User: The target is a bacterial thiamine pyrophosphate-binding protein, and the starting design is a 63-residue minibinder.

Target: MIQRSDLLRAVREATSSEIVVSVMSAVKGWDRLPEHFFWCTAMGYGSSVGLGLALAQPDRKVIVLDGDGSLLMNLGSLVTIAGVAPPNLIHVVLENGLYELPGAVELPGEGRFSLSAFARAAGWTRVWQARELGEFESRLAAALNEPGPVFLSAEVAPGSGEGLPKMTLVGMTRELTRALEPE

Starting design: MKESEERFKKMLKESSNDGELEAVVIAAIKFNPRLAKVPKDFEKKHGKFSKRLYKFVKDRLNR

Folding the sequences together gives this model.
């Protein structure tokens, strides 16, 4: 299992011009935010925001940090992204078996399904898994240097990471988050 | 950019739900306003856009 704070540090250290989109359940534990960071508060749509950014910015990699609960709410997005085939999208899914926001609630059907299997069935051809930090770092480096889309599942320890980053998060993501929230 | 426009057109045809459509369209146009031309023609032809999304795209075309 990977500690969330270590995973987030690895993402920050591997990126500079790349865009990082984080859903609420994956936002905790940053020691310092990436340069181009966007917080998506619409549950289930983090990878859809990421797809939009990938289309807008074709010369930048876009990394989506998604939660397993968040992805489960919108599995159809796997089919859409596979069909559109954005070469600059990296979909990282932090798997811990919990729906951590608004509270730690066990996922429906936990232990009976595989999100990686769903991604393969939806048409993704680059479906990778990481259970240890070094493996995650190696896979992320490959994803940053190869055409995507990439689905990268990371096995994350429960309850790792603390609090939300303050000023940079609010300043960088406020307008986009508000524009994308449901009415 | 031509490849990105073609992928955007494909996304507009193949979106799996309205929430996904709105999230992709808003993010794409906010960060590349030139993409606003793509959904205008699609919306007229297919009628997929909510009033909110239609207004958003239209406002970007009038700039």
């Amino acid at each position: 299992m990977i500690q969330r704070s270590d995973l987030l540090r690895a993402v920050r250290e591997a990126t500079s011009s790349e865009i990082v989109v984080s859903v609420m359940s994956a936002v905790k534990g940053w020691d310092r935010l990436p340069e181009h960071f966007f917080w998506c508060t619409a549950m289930g749509y983090g990878s859809s925001v990421g797809l939009g950014l990938a289309l807008a910015q074709p010369d930048r990699k876009v990394i989506v940090l998604d939660g397993d609960g968040s992805l489960l709410m919108n599995l159809g997005s796997l089919v859409t992204i596979a069909g559109v085939a954005p070469p600059n999208l990296i979909h990282v899914v932090l798997e811990n078996g919990l729906y951590e926001l608004p509270g730690a609630v066990e996922l429906p059907g936990e232990g009976r399904f595989s999100l990686s299997a769903f991604a393969r069935a939806a048409g993704w051809t680059r479906v990778w898994q990481a259970r240890e930090l070094g493996e995650f770092e190696s896979r992320l480096a490959a994803a940053l240097n190869e055409p995507g889309p990439v689905f990268l599942s990371a096995e994350v320890a429960p309850g790792s990471g603390e609090g939300l980053p303050k000023m940079t998060l609010v300043g960088m993501t406020r307008e986009l988050t508000r524009a994308l929230e449901p009415e | 950019m031509k490849e990105s426009e073609e992928r955007f057109k494909k996304m507009l045809k193949e979106s799996s739900n309205d929430g996904e459509l709105e999230a992709v369209v808003i993010a794409a146009i906010k960060f590349n306003p030139r993409l606003a031309k793509v959904p205008k023609d699609f919306e007229k032809k297919h009628g997929k856009f909510s009033k909110r999304l239609y207004k958003f795209v239209k406002d970007r075309l009038n700039r």

What is the site like?

Reply: It is a largely helical, nonpolar surface, including target residues S48 to A56, G76 to V84 and a patch around L176, bordered by loops at P58 and P87. The binder meets it mainly with helices 1 and 2. All structures and binding changes here are computed predictions, not laboratory measurements.

User: Binder E20, in helix 2, touches target T80 and hydrogen-bonds to it. What does E20->D do?

Reply: It is expected to reduce affinity greatly. D20 bonds to target S48 instead, and the binder loop at S16 and N17 loses target G76 and N74. Aspartate keeps the charge but is a carbon shorter, probably too short to reach T80.

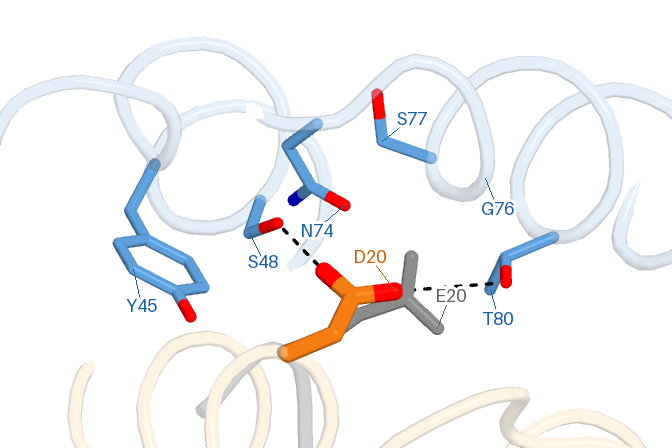
E20->D, with the old side chain in gray, the new one in orange and target residues including S48, N74 and T80 in blue. These views use one predicted model apiece and draw its polar contacts as dashes; the discussion ignores those that don't recur across predictions.

User: What about E20->D/A27->I/N32->S? Binder A27 in helix 2 touches target V49 and G52, and loop residue N32 bonds to the backbone of target A56.

Reply: This variant is expected to be a much weaker binder than the start. D20 bonds to target S48 and N74, I27 adds target L53, and S32 touches A56 without a hydrogen bond. Losing the T80 and A56 bonds may contribute, though the effects cannot be separated.

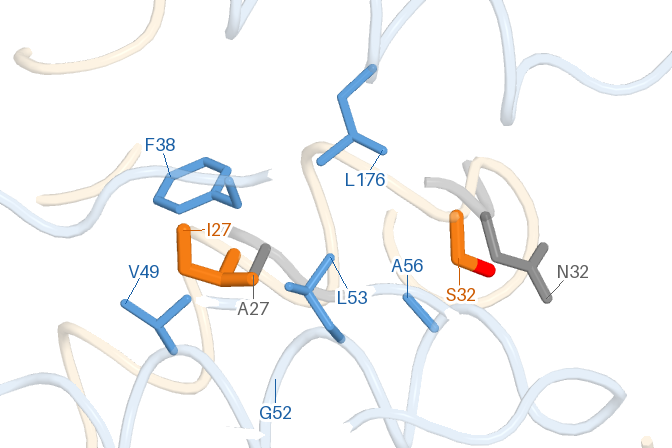
A27->I and N32->S beside target V49, G52, L53 and A56.

User: Binder S4, in helix 1, bonds to the backbone of target L55 and rests against P58. How does S4->L fare?

Reply: Predicted binding is sharply reduced. L4 touches L55 and P58, but its side chain cannot form a hydrogen bond. That may leave a polar backbone group covered and without a partner.

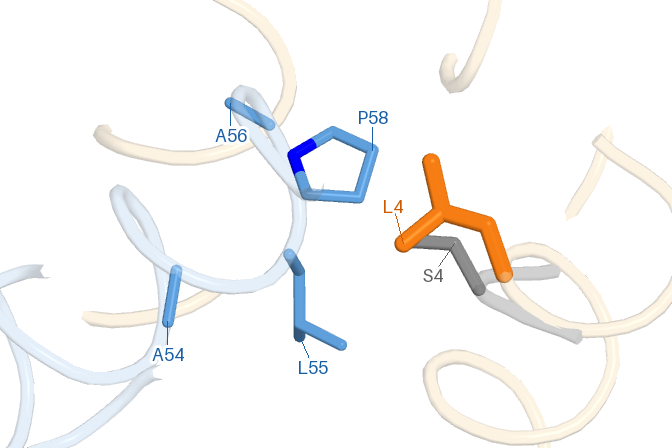
S4->L near target L55, A56 and P58.

User: And E14->L/S16->Q/E20->D? The backbone of binder E14, in helix 1, bonds to target T80, while S16 touches target G76.

Reply: The combination is predicted to be strongly deleterious. L14 meets target G83, Q16 has no stable contact, and D20 turns to target S48 and N74. Neither position 14 nor 20 now holds T80, a possible cause.

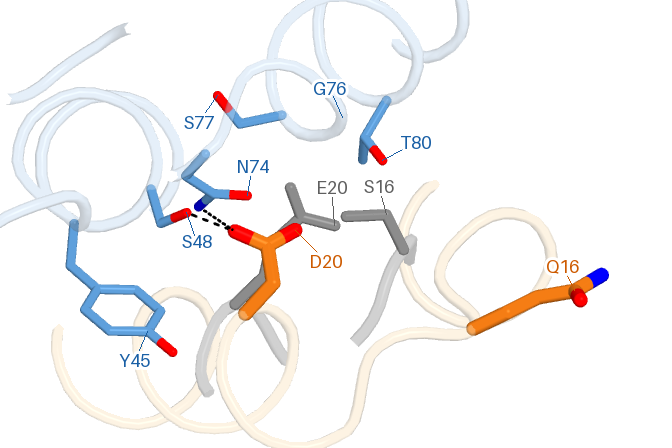
E20->D and S16->Q with target S48, N74, G76 and T80.

User: Binder V24, in helix 2, lies against target S48 and L51. What happens with E20->D/V24->T/A27->I?

Reply: Predicted binding is greatly reduced. D20 only grazes target S48 and N74, T24 bonds to the S48 backbone while still touching L51, and I27 reaches target L53. The new bond may not repay losing T80 and putting a hydroxyl in a mostly nonpolar spot.

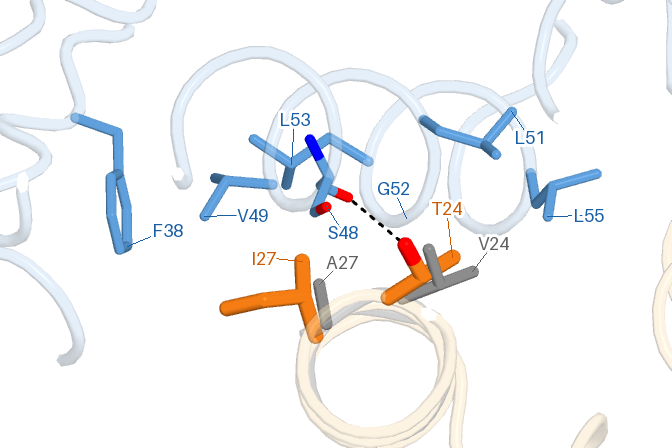
A27->I and V24->T among target S48, V49, L51, G52 and L53.

User: What does A27->I do alone, where alanine touches target V49 and G52?

Reply: It is predicted to be about neutral, so the start remains the best design so far. I27 adds target L53, and binder A23 gains target Y45. There seems to be room for isoleucine, but the added contact brings no clear benefit.

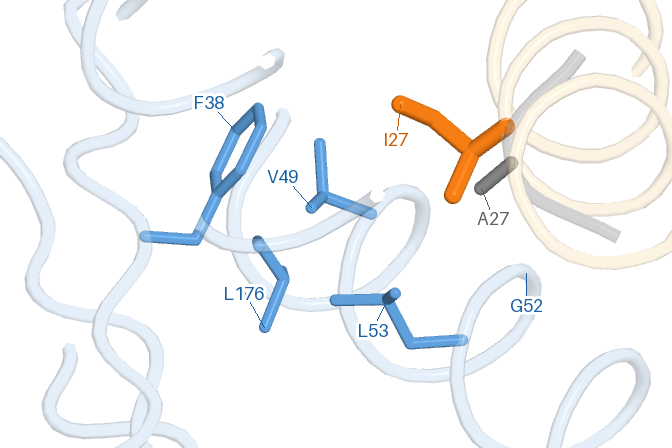
A27->I facing target V49, G52 and L53.

User: How about E6->K/A27->I/K30->P? Neither binder E6 in helix 1 nor K30 in helix 2 consistently touches the target.

Reply: This is expected to be a far weaker binder. K6 stays out of contact, I27 adds target F38 and L53, and P30 just brushes target T177. Proline may distort helix 2 because it cannot donate a backbone hydrogen bond, although the charge reversal at position 6 could also matter.

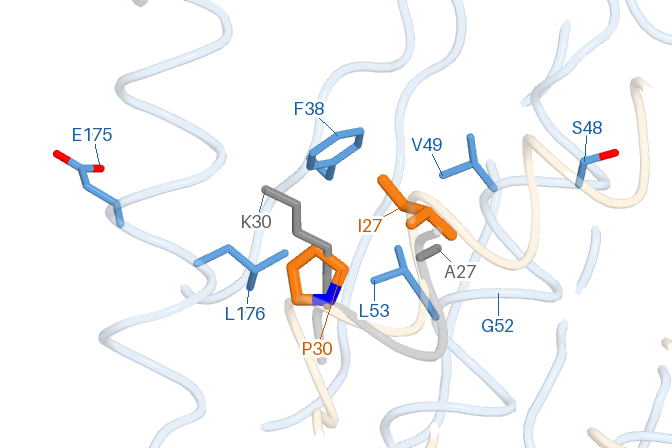
A27->I and K30->P with target F38, V49, L53 and L176.

User: Binder F31, in helix 2, nestles against target F38, L53 and L176, and its backbone bonds to target Q57. What of E14->K/E20->K/F31->L, which also changes both partners of target T80?

Reply: These mutations are expected to reduce affinity severely. The binder cannot be placed reliably, so its new contacts are unknown. The reversed charges or the missing aromatic ring could be responsible.

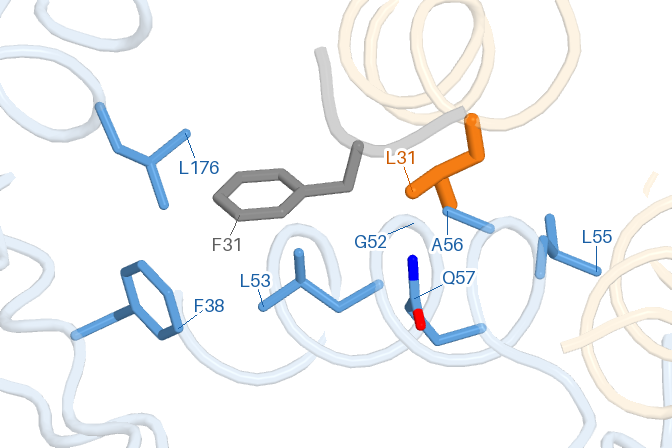
F31->L, with the variant overlaid on the earlier design's pose, near target F38, L53 and L176.

User: And S4->A/V24->L/A28->S? Binder S4 bonds to target L55, V24 touches target S48 and L51, and A28 in helix 2 sits against target G52.

Reply: This variant is predicted to be highly deleterious, again with no reliable placement. Alanine removes the hydroxyl at position 4, and larger residues at 24 and 28 might crowd the target helix, but there are no contacts to confirm either idea.

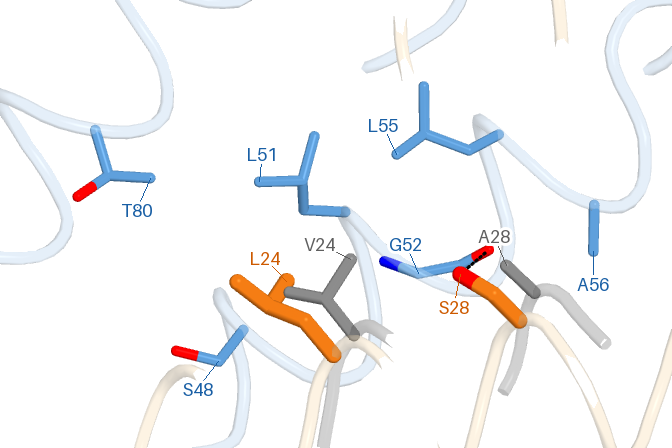
V24->L and A28->S with target S48, L51 and G52.

User: What about E14->L alone, at the residue whose backbone bonds to target T80?

Reply: It is expected to enhance affinity, and becomes the best design so far. L14 trades that bond for contact with target G83, while binder E20 still holds T80. Leucine probably suits this nonpolar patch better than a charged glutamate, enough to outweigh the binder also losing its loop contacts with target G76 and N74.

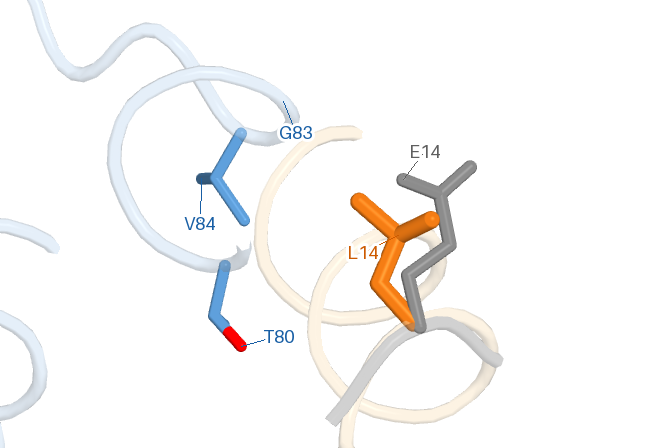
E14->L beside target T80, G83 and V84.

User: With L14 carried forward, what does S16->Q/E20->D/N32->S do? Binder S16 now has no stable contact, while E20 and N32 still bond to target T80 and A56.

Reply: Predicted binding is greatly reduced, and the bound arrangement is uncertain. Shortening both hydrogen-bonding side chains may loosen helix 2 at either end.

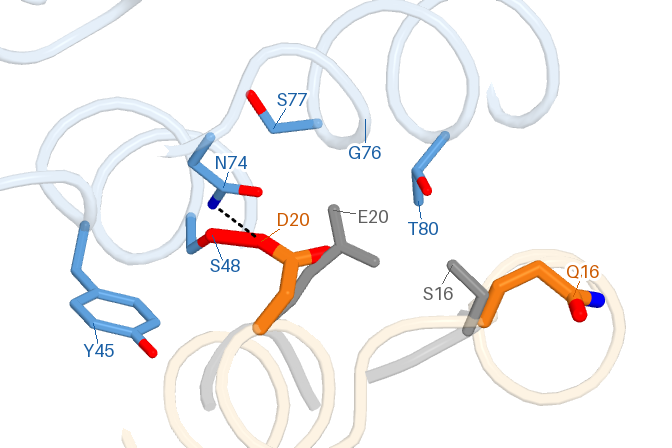
E20->D and S16->Q near target S48, G76 and T80.

User: And just E20->D on the L14 design, changing that partner of target T80?

Reply: It is expected to be a much weaker binder. D20 bonds to target S48, and binder A23 loses its contact there. Giving up T80 again appears costly in this setting.

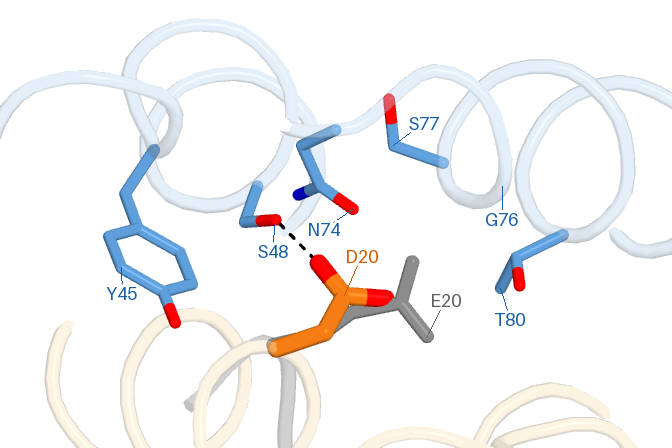
E20->D with target Y45, S48, N74 and T80.

User: What about S4->Q/A27->I/P39->A? Binder S4 contacts target L55 and P58, A27 touches target V49 and G52, and P39 in helix 3 has no lasting contact.

Reply: Predicted binding is improved, so these mutations join L14 in the best design so far. Q4 bonds to the backbones of target L55 and A56, I27 adds target L53, and A39 stays out of contact. Binder R7 also gains target L55 and P86 and a bond to the V84 backbone. Glutamine's longer polar reach may help, and removing proline may steady helix 3, but no single mutation can take the credit.

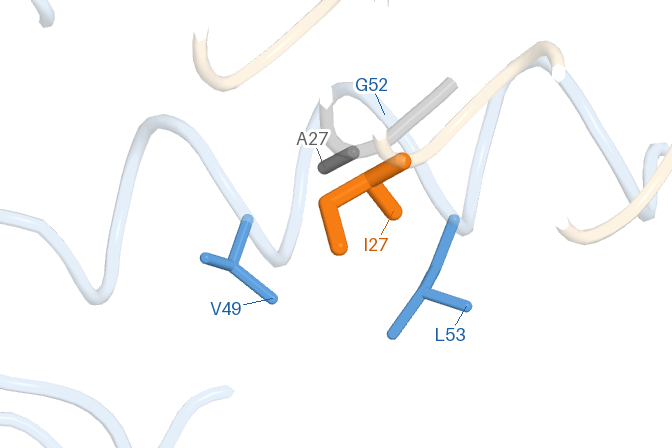
A27->I against target V49, G52 and L53.

User: On that design, binder V24 still touches target S48 and L51. What does V24->L do?

Reply: The mutation is predicted to be strongly deleterious. L24 touches the same residues, but binder E20 leaves target T80 for S48. The larger side chain probably shifts how helix 2 sits.

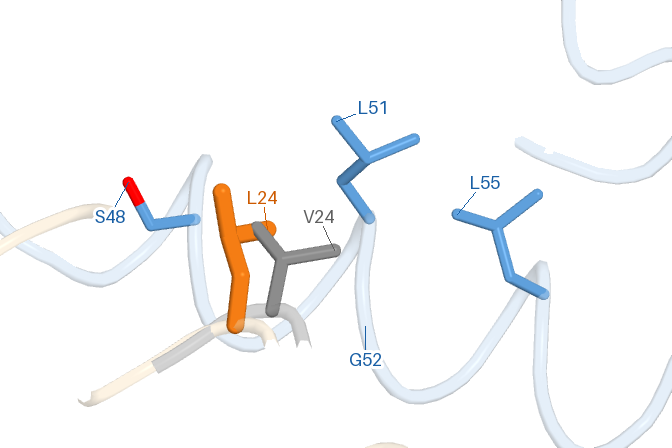
V24->L among target S48, L51, G52 and L55.

User: And E20->D on the best design so far, where glutamate bonds to target T80?

Reply: Predicted binding is essentially unchanged, and E20 stays. D20 bonds to target S48 and N74. Those bonds also appear in much poorer variants, so they do not explain the tolerance. Perhaps the improved interface elsewhere makes T80 less important.

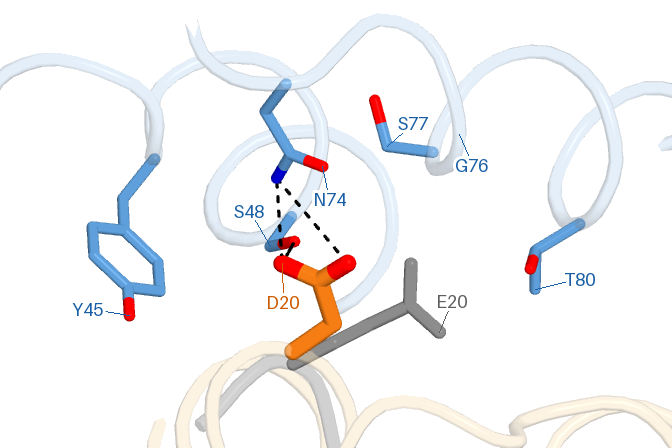
E20->D beside target S48, N74 and T80.

User: Which design is best overall?

Reply: The one carrying S4->Q/E14->L/A27->I/P39->A, which is expected to be a much stronger binder than the start and has a confidently predicted interface.

Final design: MKEQEERFKKMLKLSSNDGELEAVVIIAIKFNPRLAKVAKDFEKKHGKFSKRLYKFVKDRLNR

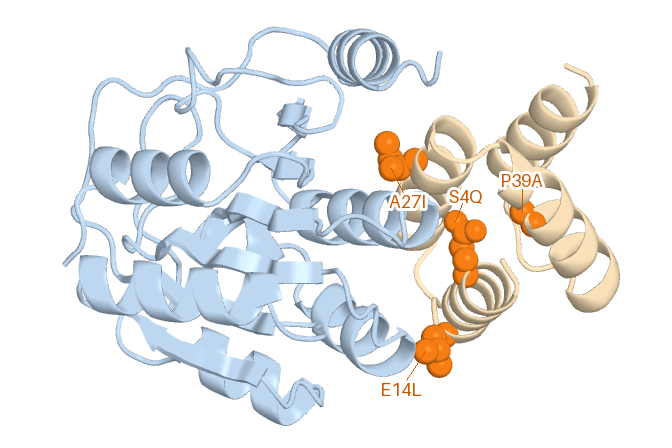
The final complex, with the target in pale blue, the binder in pale orange and side chains that differ from the start as orange spheres.

User: What does this target want from a binder?

Reply: The predictions favor closely fitted nonpolar contacts flanked by hydrogen bonds, many to the target's backbone. On binder helix 1, that means a donor such as Q4 for target L55 and A56, with R7 and K10 reaching the backbone from target G83 to A85. Hydrophobic F8, M11 and L14 cover target L55, G83 and V84.

On helix 2, they favor E20 for target T80, compact V24 against target S48 and L51, and either alanine or isoleucine at 27. The best design also retains small A28 opposite target G52, aromatic F31 against target L53, L176, T177 and L180, and N32 bonding to target A56, though no variant changes these individually.

The predictions argue against leucine at binder positions 4 and 24, and against aspartate at 20, which is tolerated only in the final design. Less certainly, since the evidence comes from combined mutations, they disfavor proline within helix 2 and lysines at 14 and 20.